# Designing a minibinder for a ketosteroid isomerase-like protein

The target is a ketosteroid isomerase-like protein from Alphaproteobacteria.

Target sequence: MLSQAPAPIGAYFDAIERGRVEDVAAVFSPDGEVRDERVAHRGREAISAWAADTLERYKMRNTLLSERVEGGRHVVVARVTGAFPGSPLDFTYRFTLGADGVAVLEISL

Starting binder: SLTRPEKLRELVDFAEREARAMLEEIRAFAERVEGRPGGPEELRGVIEYKTPRFRQRVAAKGRALAAQ

Predicted structure:
């Protein structure tokens, strides 16, 4: 990880890489949210379901390309390789941190 | 309770909003890669990624409306 990012961000990518669904959800605040392709998944139960579906369907691997702070958010660009059409693609991960973990993760191209 | 015509209109309105958003995102991506080597291939990949996900979102909305 080429990163000075706060620990929850590294934990997110580690959990994804290891395929540990509950660890992905645990990175988020209890009322945290993932926005993925215009769908919002709110709360740890919904985030767990999202992570399980995403990891099973796409079998993703991430290569972290850059990180920066922009507008109070931590922004990571990752090259994602997986079983999805158009792979590989570079995705931008925008993390808003709250007191209890990641409050919002927005994933976009 | 809602009638069938109202549910169909809601689905069509949803699909229209999602399609418009997708086209805006594709256009913005195209602008970011304009003139870059490999840009057309990357844009093609983005379109290939977004198209089935758009279809999935509309299908899911339709199922949700039918369950009401």
């Amino acid at each position: 990880m080429l990163s000075q990012a706060p620990a929850p961000i590294g934990a997110y990518f580690d959990a994804i890489e290891r395929g540990r669904v509950e660890d992905v959800a645990a990175v988020f605040s209890p009322d945290g949210e993932v926005r993925d392709e215009r769908v919002a998944h709110r709360g740890r139960e919904a985030i767990s379901a999202w992570a399980a579906d995403t990891l099973e369907r796409y079998k993703m691997r991430n290569t972290l390309l850059s990180e920066r702070v922009e507008g109070g958010r931590h922004v990571v660009v990752a090259r994602v390789t997986g079983a999805f059409p158009g792979s590989p693609l570079d995705f931008t991960y925008r993390f808003t941190l709250g007191a209890d973990g990641v409050a919002v993760l927005e994933i976009s191209l | 309770s809602l009638t069938r015509p109202e549910k169909l209109r809601e689905l069509v309105d949803f699909a229209e909003r999602e399609a418009r958003a997708m086209l805006e995102e594709i256009r913005a991506f195209a602008e970011r890669v304009e003139g870059r080597p490999g840009g057309p291939e990357e844009l093609r990949g983005v379109i290939e990624y977004k198209t089935p996900r758009f279809r999935q979102r509309v299908a899911a909305k339709g199922r949700a409306l039918a369950a009401q």

All structures and outcomes here are computed predictions, and none has been checked by experiment.

## Candidate 1

Q: What does E48Y, in the binder's second helix, do to the starting design?

A: It brings a large predicted loss. Binder E48 rests against target P85, but with tyrosine the model cannot place the binder reliably. The ring may be too bulky for this spot beside a target loop.

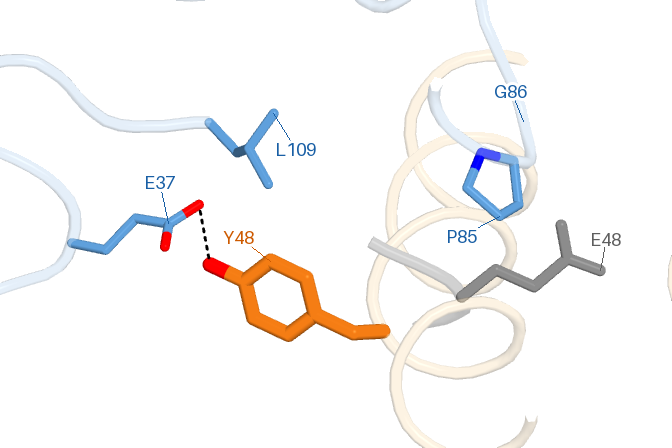
E48Y near target P85 and G86, with the old side chain gray, the new one orange and target residues blue. Each close-up shows one of several predicted models, with close polar atoms joined by dashes; the text follows the consensus of the predictions, so the two can differ.

## Candidate 2

Q: How does E18I+R53Y, with a change in each helix, fare?

A: It is far inferior by the score. Binder E18 forms a salt bridge with target R38, while binder R53 pairs with target D36, lies against E37 and hydrogen-bonds to Y58. Neither replacement is charged, and the binding mode becomes uncertain. Their separate effects are unknown.

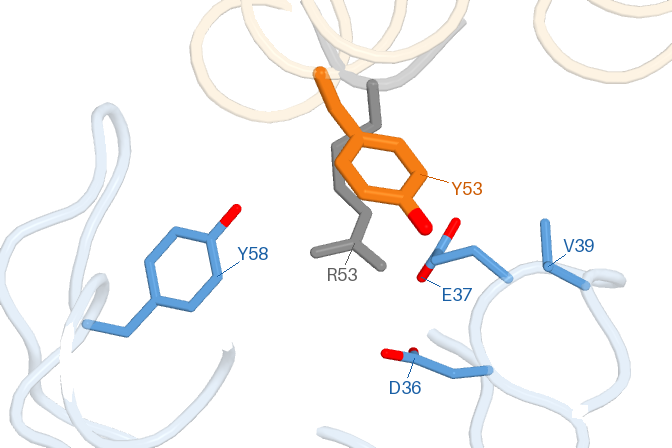
R53Y with target D36, E37, V39 and Y58.

## Candidate 3

Q: What follows from E18Y in the first helix?

A: The change is predicted to be neutral and is not kept. Tyrosine gives up the salt bridge to target R38 and only grazes E37, while binder R57 no longer sits close to the like charge of R38. The bridge seems dispensable, or its loss is offset.

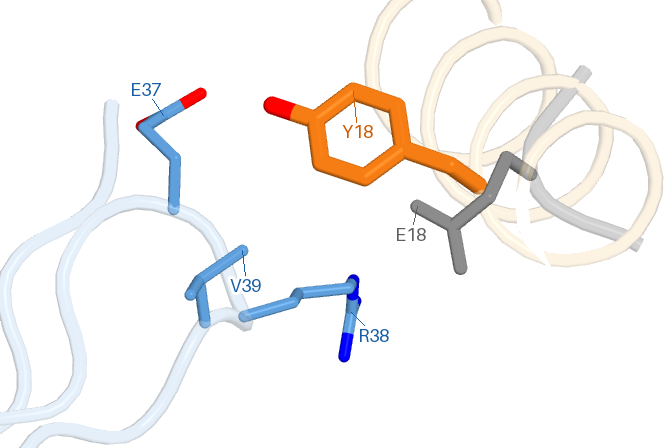
E18Y with target E37, R38 and V39.

## Candidate 4

Q: What is the effect of E25W, further along the first helix?

A: The modelled interaction gets much weaker. Binder E25 sits near target E37, so removing its negative charge might seem helpful. Yet tryptophan leaves the complex without a dependable arrangement, perhaps because the ring does not fit.

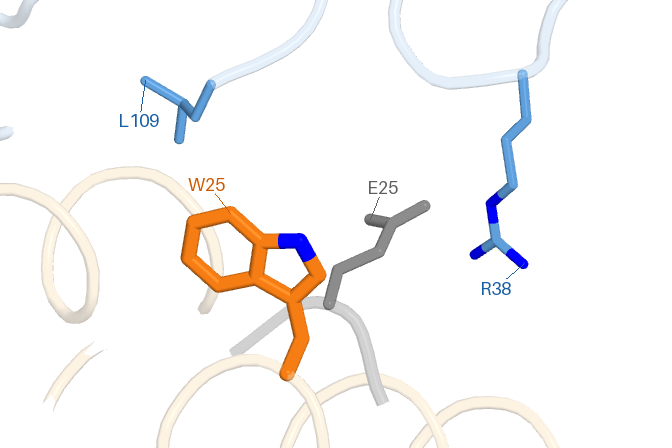
E25W with target R38 and L109.

## Candidate 5

Q: How does E25Y+E48K compare with the starting design?

A: The pair is predicted to be strongly deleterious. An aromatic ring replaces the acid near target E37, a positive side chain replaces the one against target P85, and the binder's placement becomes unreliable. The result echoes E25W, but either change could be responsible.

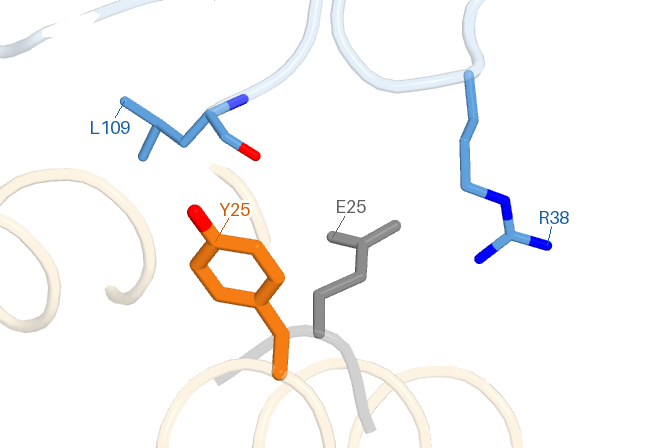
E25Y with target R38 and L109.

## Candidate 6

Q: What happens with K50E+R53K in the second helix?

A: There is a predicted loss. Binder position 50 gives up its salt bridge to target E37 and merely brushes L109. Binder K53 pairs with E37 in place of D36 and keeps the hydrogen bond to Y58, but approaches the positive charge of target R57. Binder Y49 also trades packing against E37 for a hydrogen bond. The target's acidic pair probably suits the original residues better.

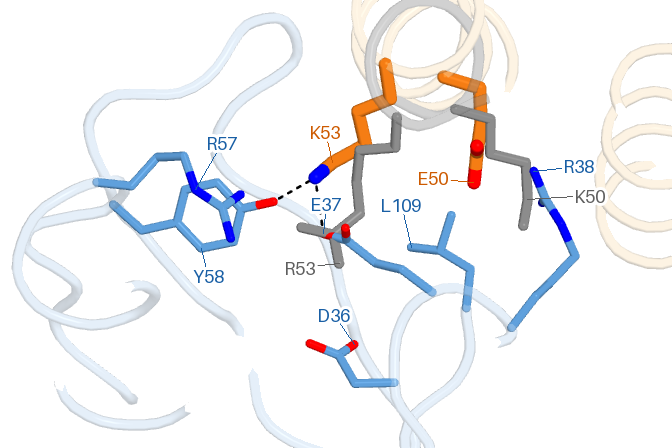
K50E+R53K with target D36, E37, R38, R57, Y58 and L109.

## Candidate 7

Q: What does E48Q do in the second helix?

A: It gives a large predicted gain and becomes the best design so far. Glutamine keeps the contact with target P85 and adds G86, although binder R53 loses its hydrogen bond to Y58. An uncharged amide of glutamate's size plausibly settles against this loop more easily than an acid or a bulky ring.

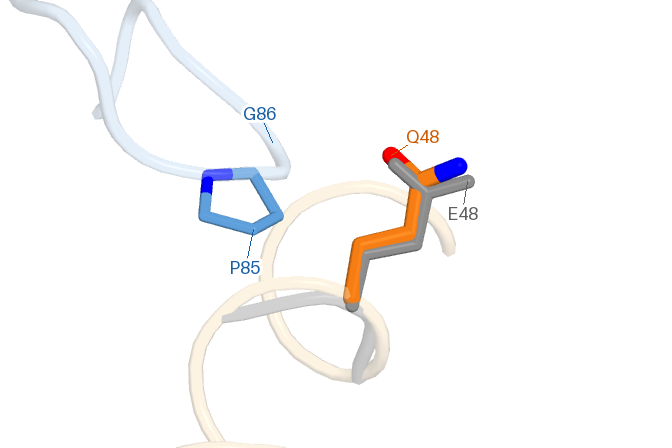
E48Q with target P85 and G86.

## Candidate 8

Q: With Q48 in place, how does R53M+R57K in the second helix fare?

A: The modelled interaction becomes far weaker. Methionine still lies against target E37 but cannot form the salt bridge to D36. In the best design so far, binder R57 engages both the backbone and the charge of E37 and rests on R38 and V39. Lysine keeps the backbone hydrogen bond but loses the bridge and the packing. A new salt bridge from binder E25 to target R38 apparently cannot compensate.

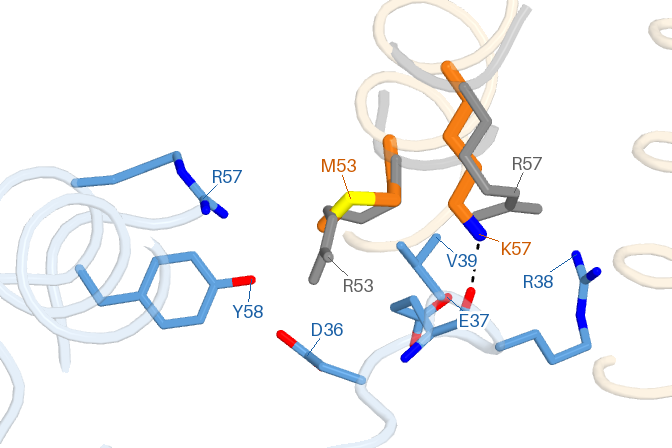
R53M+R57K with target D36, E37, R38, V39, R57 and Y58.

## Candidate 9

Q: What about R53Y+R57D at the same positions?

A: This candidate is much inferior by the score, and the model finds no trustworthy arrangement. Both arginines that paired with target D36 and E37 are gone, and aspartate may be repelled by those acids.

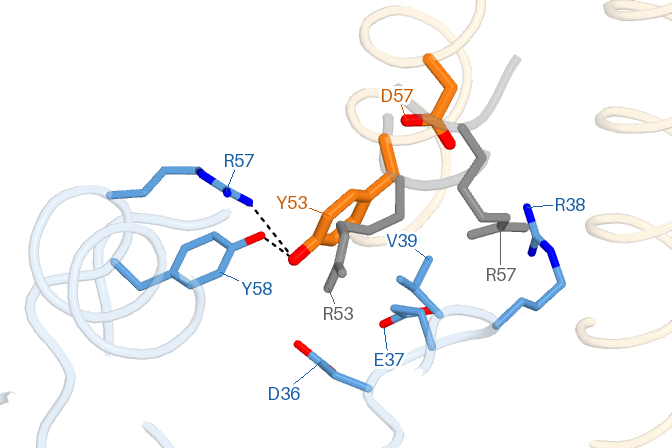
R53Y+R57D with target D36, E37, R38, V39, R57 and Y58.

## Candidate 10

Q: What does the binder change R57E do on its own?

A: It causes a large predicted loss. Glutamate retains only the contact with target V39, losing the links to E37 and the packing on R38. Elsewhere, binder E25 pairs with R38, binder R53 hydrogen-bonds to the D36 backbone, and binder K50 nears the positive R38. Arginine's grip on E37 seems to outweigh the cost of sitting beside R38.

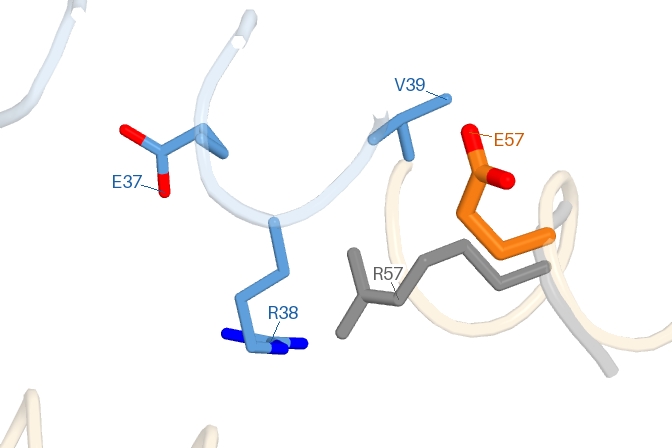
Binder R57E with target E37, R38 and V39.

## Candidate 11

Q: How does A21W in the first helix turn out?

A: It is predicted to be highly deleterious. Tryptophan touches target R38 as alanine does, and binder R53 regains its hydrogen bond to Y58. However, binder E18 loses its bridge to R38, binder Y49 its packing on E37, and binder R57 its bond to the E37 backbone. The large ring probably pushes this target loop out of register.

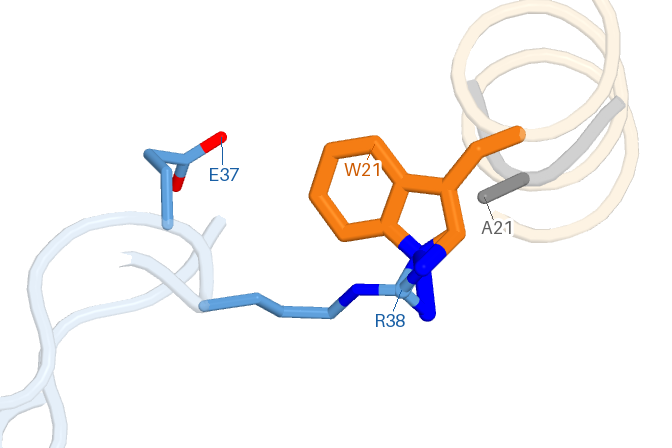
A21W with target E37 and R38.

## Candidate 12

Q: What comes of E16R+P52F, with a change in each helix?

A: The modelled interaction gets stronger, and both changes join Q48 in the best design so far. Binder position 16 makes no lasting target contact with either residue. Binder P52 only skims target P85, whereas phenylalanine sits against both P85 and Y58. Rings stack well on proline and tyrosine, and removing a proline may steady the helix. P52F is thus the likelier cause, though it is not tested alone.

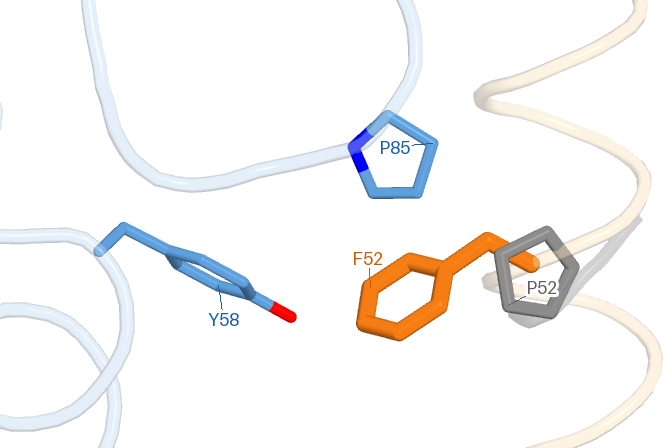
P52F with target Y58 and P85.

## Candidate 13

Q: What is the effect of A19G+E34A, in the first helix and the following loop?

A: The pair is predicted to be neutral and is not adopted. Neither binder position holds a contact with the target before or after, which fits the result.

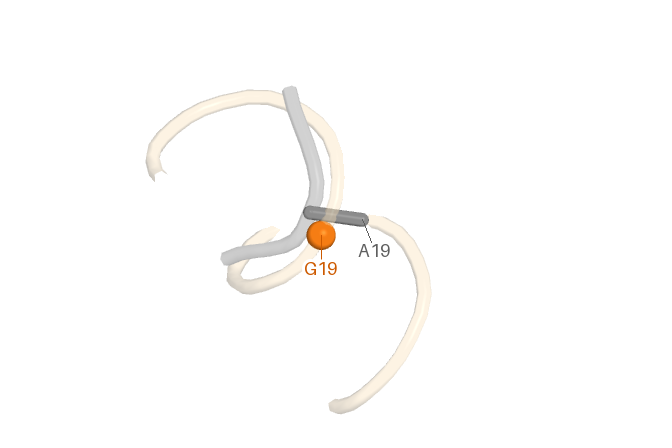
A19G, with no target residue close enough to be drawn.

## Candidate 14

Q: How does E34A+Q56E, in the loop and second helix, compare?

A: It is about level by the score, so neither change is kept. Binder position 34 remains out of contact. Binder Q56 hydrogen-bonds to target Y58, and glutamate exchanges that for a salt bridge with target R57.

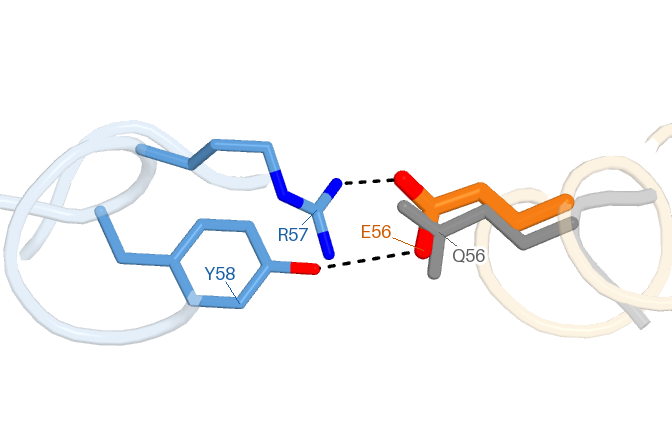
Q56E with target R57 and Y58.

## Candidate 15

Q: And what does Q56E do alone?

A: The modelled interaction is essentially unchanged, and Q56 stays. The same exchange occurs without E34A, suggesting that the bond to target Y58 and the bridge to target R57 are worth about the same.

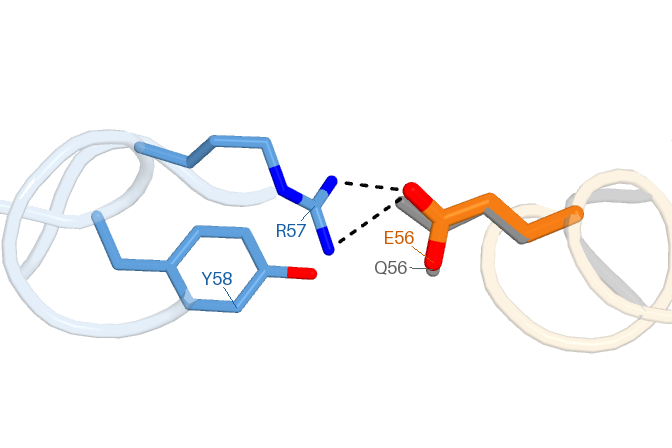
Q56E alone, with target R57 and Y58.

## Candidate 16

Q: What follows from V46M+R53N in the second helix?

A: A large predicted loss follows. Methionine contacts target L109 as valine does. Asparagine hydrogen-bonds to target E37 but loses arginine's links to the side chain and backbone of D36. Binder K50 also leaves L109, and binder R57 leaves R38 and V39. The short, neutral residue at 53 is a plausible cause, though M46 may contribute.

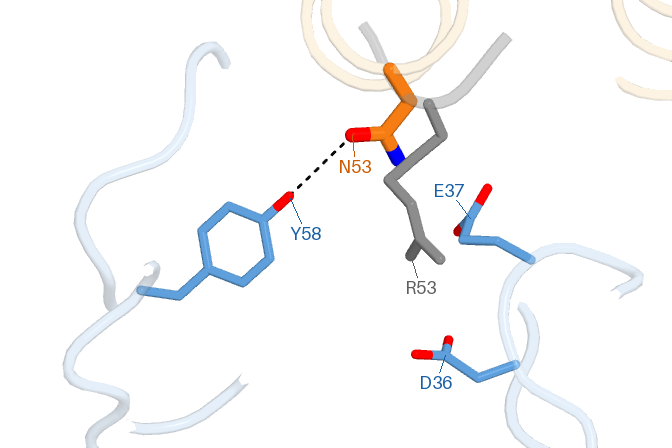
R53N with target D36, E37 and Y58.

## Candidate 17

Q: What does R4D, near the binder's N-terminus, do?

A: It brings no appreciable predicted gain or loss and is left out. Neither residue engages the target steadily, which probably explains why reversing the charge matters little.

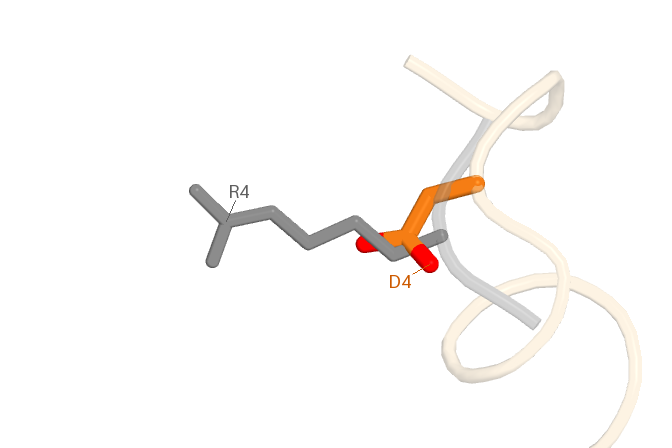
R4D, with no target residue close enough to be drawn.

## Candidate 18

Q: How does E42R+F54Y in the second helix fare?

A: It is predicted to be neutral and is not carried forward. Arginine removes the like-charge pairing of binder E42 with target D90 but forms no stable contact of its own. Binder position 54 stays out of contact. The repulsion at D90 appears to be minor.

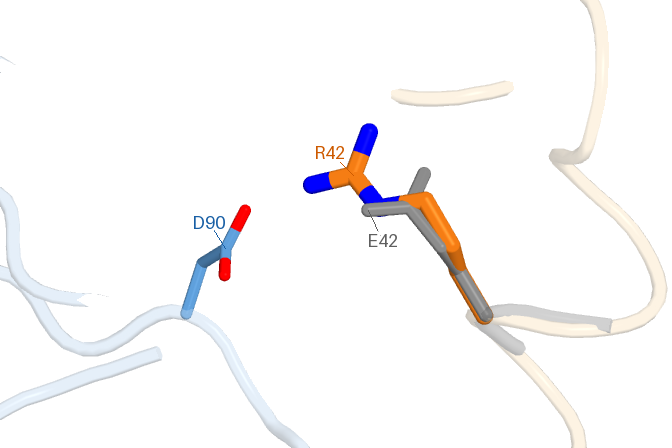
E42R with target D90.

## What this target wants from a binder

The best design overall is candidate 12, carrying E16R+E48Q+P52F. It is far superior to the start by the score, and its interface is modelled with confidence.

Final binder: SLTRPEKLRELVDFARREARAMLEEIRAFAERVEGRPGGPEELRGVIQYKTFRFRQRVAAKGRALAAQ

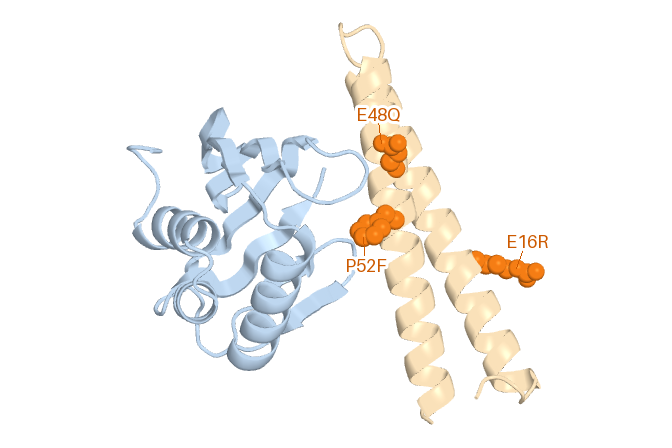
The final complex, with the target pale blue, the binder pale orange and the side chains that differ from the start as orange spheres.

The predictions favor an interface carried mainly by the binder's second helix, with positive side chains facing target D36 and E37. Binder K50 and R57 pair with E37, and binder R53 with D36. Every candidate that replaces one of them is inferior, although only position 57 is changed alone.

Beside these, binder Y49 nestles among target E37, F84, L89, F91 and L109. Binder V46 and K50 also touch L109, and binder R32 hydrogen-bonds to its backbone. Y49 and R32 are never varied, so their value is inferred from contacts.

Around target P85, the predictions favor a neutral glutamine at binder position 48 and probably an aromatic ring at 52, which also reaches Y58. Binder position 56 accepts glutamine or glutamate, and a small alanine suits position 21 against target R38.

The predictions disfavor large aromatic residues at binder positions 21, 25 and 48, and an acid at 57. Changes away from the interface generally offer little, and the like charges near binder E25, E42 and R57 all persist in the best design.